Scientist: Which surface of this Porphyromonas thioesterase does our 93-residue minibinder cover?

Target: MAPKSYLYISPTLIVRDYECDIQGVVNHANYLHYMEHARHQFLRIIGDSFSSKHGEGFDMFVTHAELDYHRSLRSDDTFVIGVTIDRKGPLLVVDEDVIRESDGVVVCSGRVHVAGVQDGRLTRGEYFDILMDYCDKHLKPLPFPCPSH

Starting binder: MKKKSIKEVVEELEKYGFEVFAEQFGVVRLYHPKYGIMAVIGKDIQKKNAIEISNEDVRVFIWLRKGVKRNKEERKKFLEKIKELLEEEVKNN

In silico complex, binder last:
């Protein structure tokens, strides 16, 4: 398999007991919460870094989400989220892999479409173009966060 | 002695055979390929099931990578050696 790389890798996150179902594994809905947390963290960092005013009056919201569940996380497991971004017409497409730190297994793969609204009106993604240009110029792709043996 | 920066801790670990494989937004991830030991260094980071060595400016977590089938006893001894090194470099002074 080709090595996967990411634009952003989240800090370590820890599964909490209350996020698990009666079988002792993370409930499927909580993966959306993990992904949203990492996505917001990334977008905030980038927004703060290149423009304090580019995002004024600008709102983002998810219009579509897809998840594939491959493996389970259990209480006290730790994980990171690898983020990549792309464009689809006026939308930003954000791919988010949930990666178990102990063994580097991708436990869940997510994809969301994000729409932009500027001063109450849908945009054609001009802010996303600025965001991606900043990323292309200032960020290097990170390798998969669990090296091969 | 002065408190070590993230860069200085990284340089010390590199002397002992760790290799940086990822660095972004003040978080540095390292791997020791001979002993299969993972490390992560940052300011506001967390981890579980790892040895933590921290001061007010830097947090360091080290652990044995799961699934490595090499000599486990040598790996544990080396991990303990690195823990002692980091305690001297991070916590002392």
């Amino acid at each position: 398999m080709a090595p996967k790389s990411y634009l952003y890798i989240s800090p370590t996150l820890i599964v909490r007991d209350y996020e698990c179902d009666i079988q002792g594994v993370v409930n499927h809905a909580n993966y959306l919460h993990y992904m949203e947390h990492a996505r917001h963290q990334f977008l905030r960092i980038i927004g703060d870094s290149f423009s304090s005013k580019h995002g004024e009056g600008f709102d983002m919201f998810v219009t579509h989400a897809e998840l594939d569940y491959h493996r389970s996380l259990r209480s006290d497991d730790t994980f990171v989220i690898g983020v990549t971004i792309d464009r689809k017409g006026p939308l930003l497409v954000v791919d988010e892999d949930v990666i178990r730190e102990s063994d580097g297994v991708v436990v869940c793969s997510g994809r969301v479409h994000v729409a932009g609204v500027q001063d109450g009106r849908l945009t054609r993604g001009e802010y996303f173009d600025i965001l991606m240009d900043y990323c292309d110029k200032h960020l290097k792709p990170l390798p998969f966060p669990c090296p091969s043996h | 002695m002065k408190k070590k920066s993230i860069k200085e801790v990284v340089e010390e670990l590199e002397k002992y055979g760790f290799e940086v494989f990822a660095e972004q937004f003040g978080v540095v991830r390292l791997y020791h390929p001979k002993y299969g030991i993972m490390a992560v260094i940052g300011k506001d980071i967390q981890k579980k099931n790892a040895i933590e060595i921290s001061n007010e400016d830097v947090r360091v977590f080290i652990w044995l990578r799961k699934g490595v089938k090499r000599n486990k006893e040598e790996r544990k001894k080396f991990l303990e050696k690195i823990k002692e090194l980091l305690e001297e470099e991070v916590k002392n002074n």

Colleague: It lies across the target's N-terminal strand, nearby loops bearing acidic side chains, and a proline-rich C-terminal tail. The structures and all effects on binding are computed predictions, not measurements.

Scientist: Binder Phe21, in the first strand, rests against target Pro145 and Pro147, and binder Lys66, in a loop, meets target Ser102. What would you expect from F21W with K66Y?

Colleague: Expect weaker binding, likely. The variant has no reliable placement on the target. Either larger ring might crowd its site, but this step cannot separate the changes.

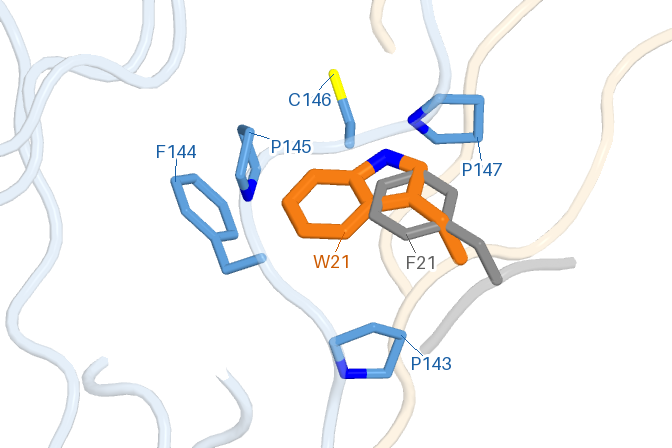
F21W is shown by target Pro143 through Pro147, with the old side chain gray, the new one orange and target residues blue. The close-ups each come from a single predicted structure, whose polar contacts are dashed; the description keeps to bonds found in a majority of the models.

Scientist: In the first strand, binder Gln24 hydrogen-bonds to the target's Leu7 backbone and touches its Tyr8 and Leu142. Is Q24M an upgrade or a downgrade?

Colleague: A predicted downgrade, with the new contacts uncertain. Methionine could still pack, but lacks glutamine's amide, so the hydrogen bond probably matters.

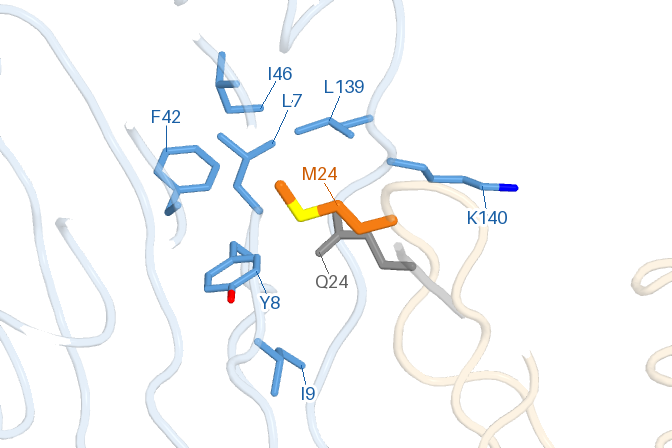
Q24M is shown with target residues including Leu7, Tyr8 and Ile9.

Scientist: Binder Gly67, in a loop, only grazes target His149. Would G67S be preferred over the template, our best design so far?

Colleague: No, the template is predicted to bind better. The variant's position is unclear, and so faint a contact explains little. The loop may need a backbone shape that glycine adopts more easily.

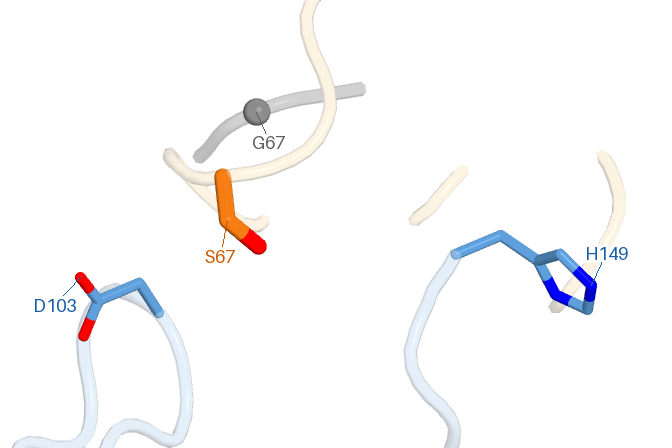
G67S is shown near target Asp103 and His149.

Scientist: Binder Glu23, in the first strand, brushes target Leu142. Binder Arg65, in a loop, touches the target's Cys146 and His149 and hydrogen-bonds to its Pro147 backbone. Is binding preserved, improved or reduced following E23K with R65P?

Colleague: Reduced, in the prediction, and no dependable arrangement emerges. Proline cannot donate that hydrogen bond and restricts the backbone, which makes it a suspect, though neither change is isolated.

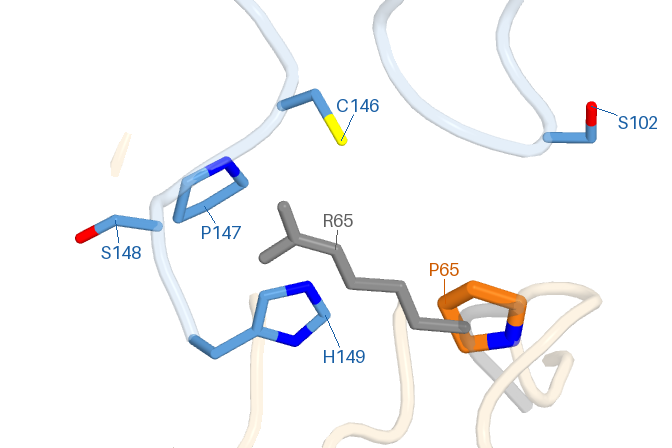
R65P is overlaid on the earlier design's pose, near target Cys146, Pro147 and His149.

Scientist: Should I prioritize F21R, replacing the binder ring that lies against target Pro145 and Pro147?

Colleague: No, predicted binding falls, and the starting design remains the template. The new contacts are unresolved, but a flexible, charged side chain probably suits those nonpolar proline rings less well than phenylalanine does.

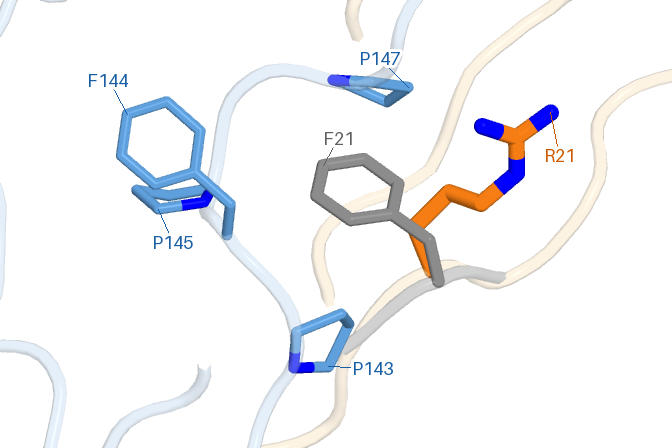
F21R is overlaid on the earlier design's pose, beside target Phe144, Pro145 and Pro147.

Scientist: Binder Lys48, in a loop, leans on target Ile14 and forms a salt bridge with target Asp76. What would you expect from K48R?

Colleague: Expect stronger binding, probably, so K48R enters the template. Arginine keeps the same partners, while binder Met38 loses its contact with target Pro147. The contacts don't clearly explain the gain, though arginine's broad, flat guanidinium group may pair better with the aspartate.

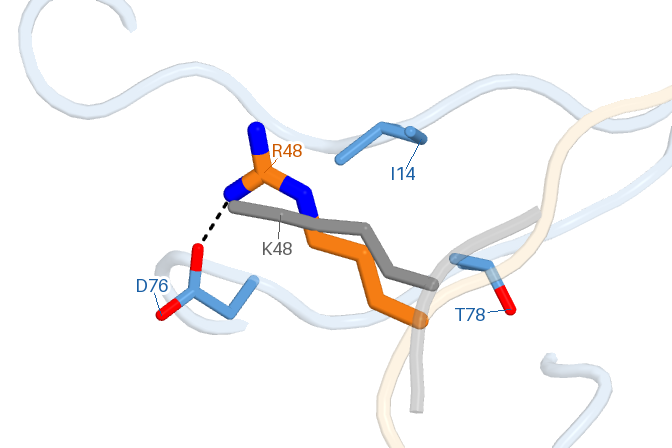
K48R is shown with target Ile14, Asp76 and Thr78.

Scientist: Next door, binder Lys47 lies against target Thr78 and Glu101, with a hydrogen bond to the first and a salt bridge to the second. Is K47N an upgrade or a downgrade?

Colleague: A large predicted downgrade, without a trustworthy bound position. Asparagine is shorter and neutral, so lost reach and lost charge are both plausible causes.

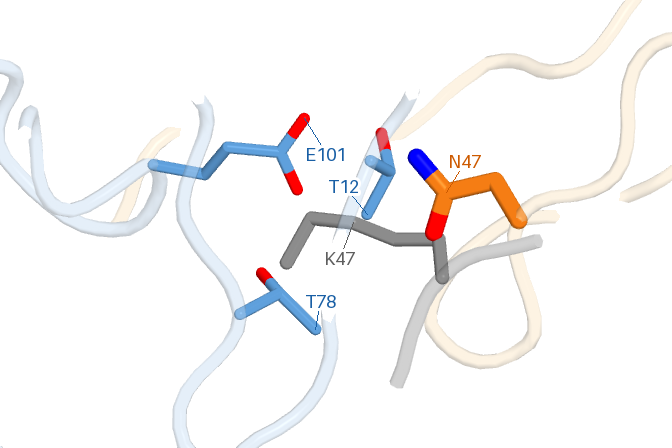
K47N is shown with target Thr12, Thr78 and Glu101.

Scientist: Would K47Y, replacing that same link to target Thr78 and Glu101, be preferred over the template?

Colleague: No, the template is expected to bind far better. Where this variant sits is uncertain. Tyrosine reaches farther than asparagine but is also neutral, which points toward charge as the missing ingredient.

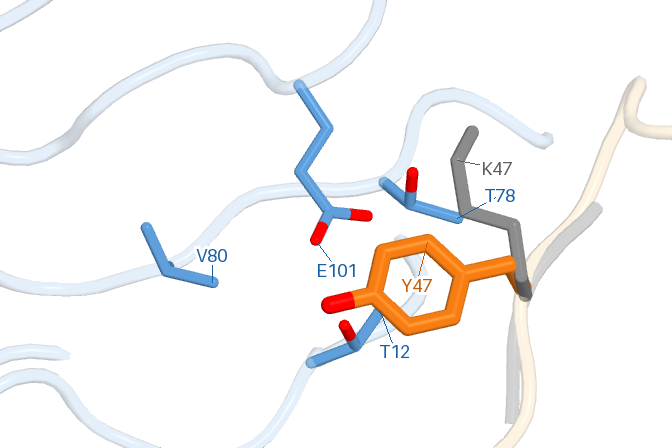
K47Y is overlaid on the earlier design's pose, near target Thr12, Thr78, Val80 and Glu101.

Scientist: Binder Arg29, in the second strand, also forms a salt bridge with target Glu101, and in this template it hydrogen-bonds to target Thr12. Does R29K preserve, improve or reduce binding?

Colleague: It sharply reduces predicted binding and leaves the docking in doubt. Lysine keeps the positive charge, so this site seems to need arginine's length or its ability to donate hydrogen bonds in several directions.

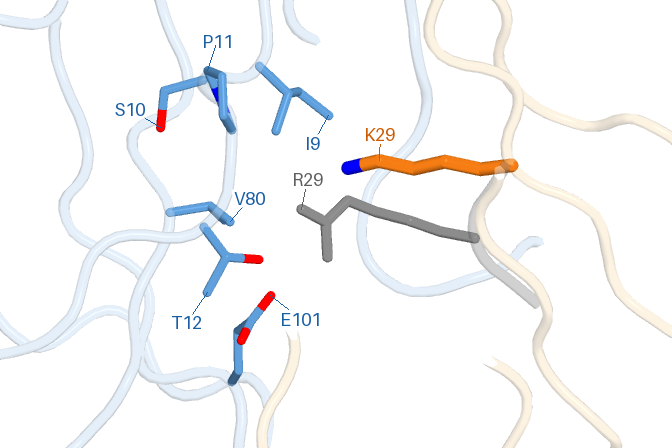
R29K is shown with target residues including Ser10, Thr12 and Glu101.

Scientist: Should I prioritize R29V, at the same position facing target Thr12 and Glu101?

Colleague: No, computed binding falls steeply, with no clear interface to inspect. Valine generally suits strands, but its short hydrocarbon side chain can make neither polar interaction, which is the likely problem.

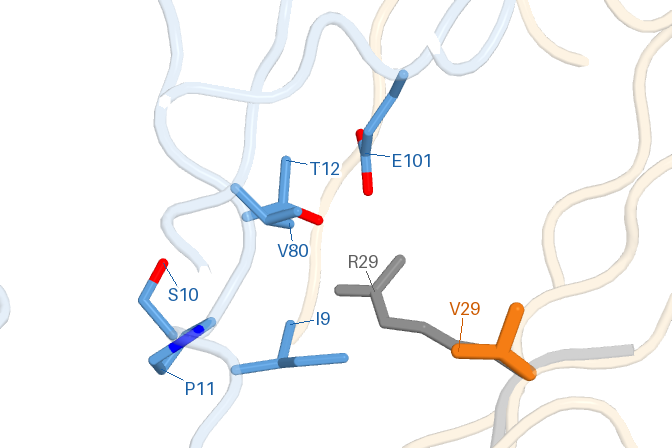
R29V is overlaid on the earlier design's pose, near target Ser10, Thr12 and Glu101.

Scientist: Binder Trp63, in the fifth strand, presses against target Glu101 and hydrogen-bonds to its backbone. What would you expect from W63R?

Colleague: Expect much weaker binding, likely. The variant cannot be placed with confidence. A positive charge near glutamate sounds attractive, but the rigid indole probably combines packing and a well-aimed hydrogen bond in a way arginine doesn't.

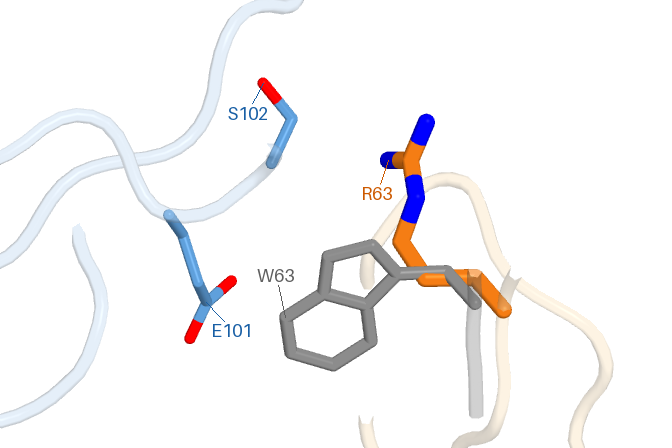
W63R is shown beside target Glu101 and Ser102.

Scientist: Binder Lys47 and Arg48 pair with target Glu101 and Asp76, respectively. Is a step combining K47E and R48D an upgrade or a downgrade?

Colleague: A severe downgrade as modelled, with no convincing bound arrangement. Both changes put negative charge opposite acidic residues, presumably turning attraction into repulsion. Their individual shares are unknown.

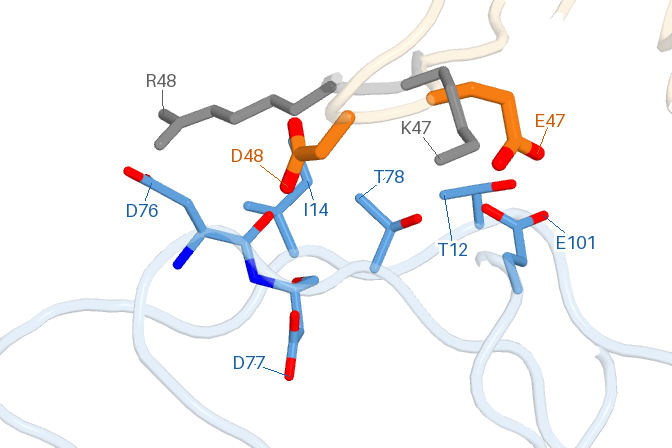
K47E and R48D are overlaid on the earlier design's pose, near target Ile14, Asp76, Thr78 and Glu101.

Scientist: Binder Glu23 still just skims target Leu142. Would E23R be preferred over the template?

Colleague: Yes, it is predicted to bind better, and it is carried forward with K48R. The new arginine hardly reaches that leucine either. Elsewhere, binder Arg65 gains a hydrogen bond to the target's Cys146 backbone, and binder Tyr31 loses contact with target Pro147. The benefit may be indirect, perhaps through overall charge, since the local contacts don't explain it.

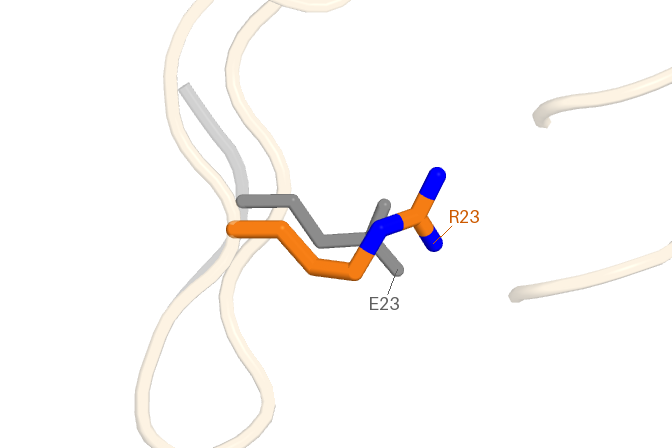
E23R is shown with no target residue close enough to be drawn.

Scientist: In this template, binder Lys47 retains its bonds to target Thr78 and Glu101. Is binding preserved, improved or reduced following K47Y here?

Colleague: Greatly reduced, by prediction. The tyrosine touches and hydrogen-bonds to target Thr12 and Glu101, but the salt bridge is gone. Binder Gln46 loses its hold on target Thr12, and binder Arg29 shifts its hydrogen bond from that threonine to the target's Ser10 backbone. The new bonds apparently cannot repay the lost charge and disturbed neighbors.

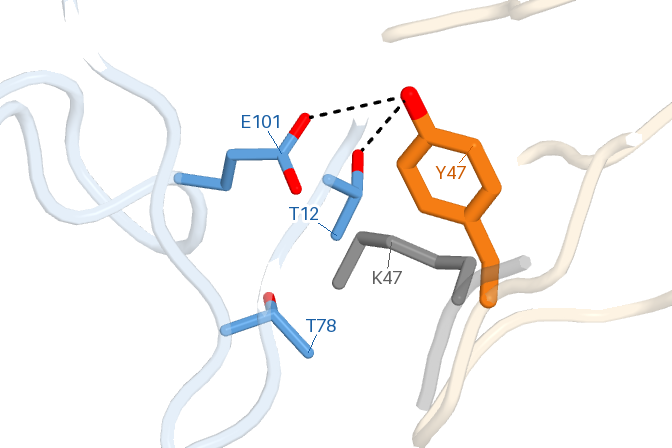
K47Y is shown with target Thr12, Thr78 and Glu101.

Scientist: The binder's Ile45, in a loop, makes no lasting contact with the target. Should I prioritize I45V?

Colleague: No, predicted binding drops a long way. Valine makes no lasting contact either, yet binder Trp63 and Arg65 lose their hydrogen bonds to the backbones of target Glu101 and Cys146. Isoleucine's extra carbon may help support the binder's shape.

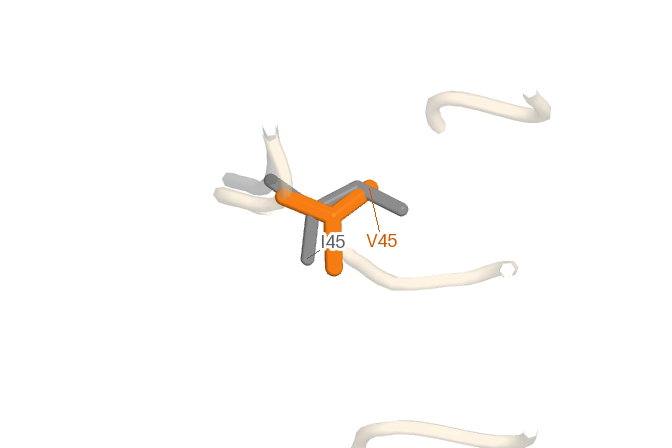
I45V is shown with no target residue near enough to appear.

Scientist: Neither binder Glu11, in the first helix, nor binder Met38, in the third strand, consistently touches the target in this template. What would you expect from E11K with M38F?

Colleague: Expect much stronger binding, probably, and both changes join the template. Binder Phe38 settles against target Phe144 and Pro145, while binder Lys11 makes no steady contact, and binder Arg65 loses its bond to the target's Cys146 backbone. An aromatic ring suits that nonpolar patch, but E11K could contribute through charge or helix stability, so neither gets sole credit.

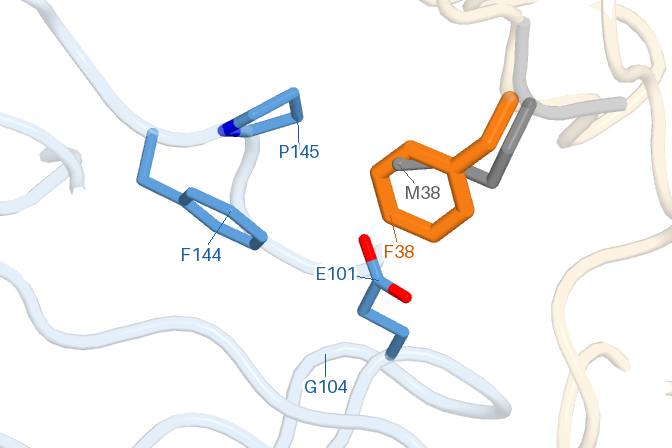
M38F is shown with target Glu101, Gly104, Phe144 and Pro145.

Scientist: Which design comes out best overall?

Colleague: The one carrying E11K, E23R, M38F and K48R. It is predicted to bind far better than the start, with a confidently modelled interface.

Final binder: MKKKSIKEVVKELEKYGFEVFARQFGVVRLYHPKYGIFAVIGKDIQKRNAIEISNEDVRVFIWLRKGVKRNKEERKKFLEKIKELLEEEVKNN

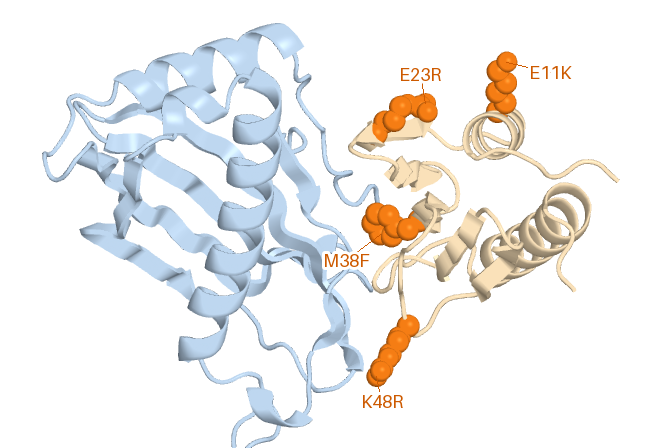
The whole final complex is shown with the target pale blue, the binder pale orange and the side chains that differ from the start as orange spheres.

Scientist: So what does this target want from a binder?

Colleague: The predictions favor long, positive side chains facing its acidic residues: binder Arg29 and Lys47 at target Glu101, and binder Arg48 at target Asp76. Shape seems to matter too, since arginine outperforms lysine at both 29 and 48.

They also favor side chains that hydrogen-bond to the target's backbone. In the final design, binder Gln24 does this at target Leu7, binder Trp63 at target Glu101, and binder Arg65 at target Asp103 and Pro145. Aromatic rings cover the nonpolar patches, with binder Phe21, Tyr31 and Phe38 gathered around target Pro145, and binder Phe25 on target Tyr8 and Ile45, although no step changes positions 25 or 31.

On the binder, the predictions argue against removing the charge at 47, making 47 and 48 acidic together, trading the rings at 21 or 63 for arginine, or giving up the amide at 24. They also favor keeping the binder's Ile45 and Gly67, where even small changes lower predicted binding despite little or no contact with the target.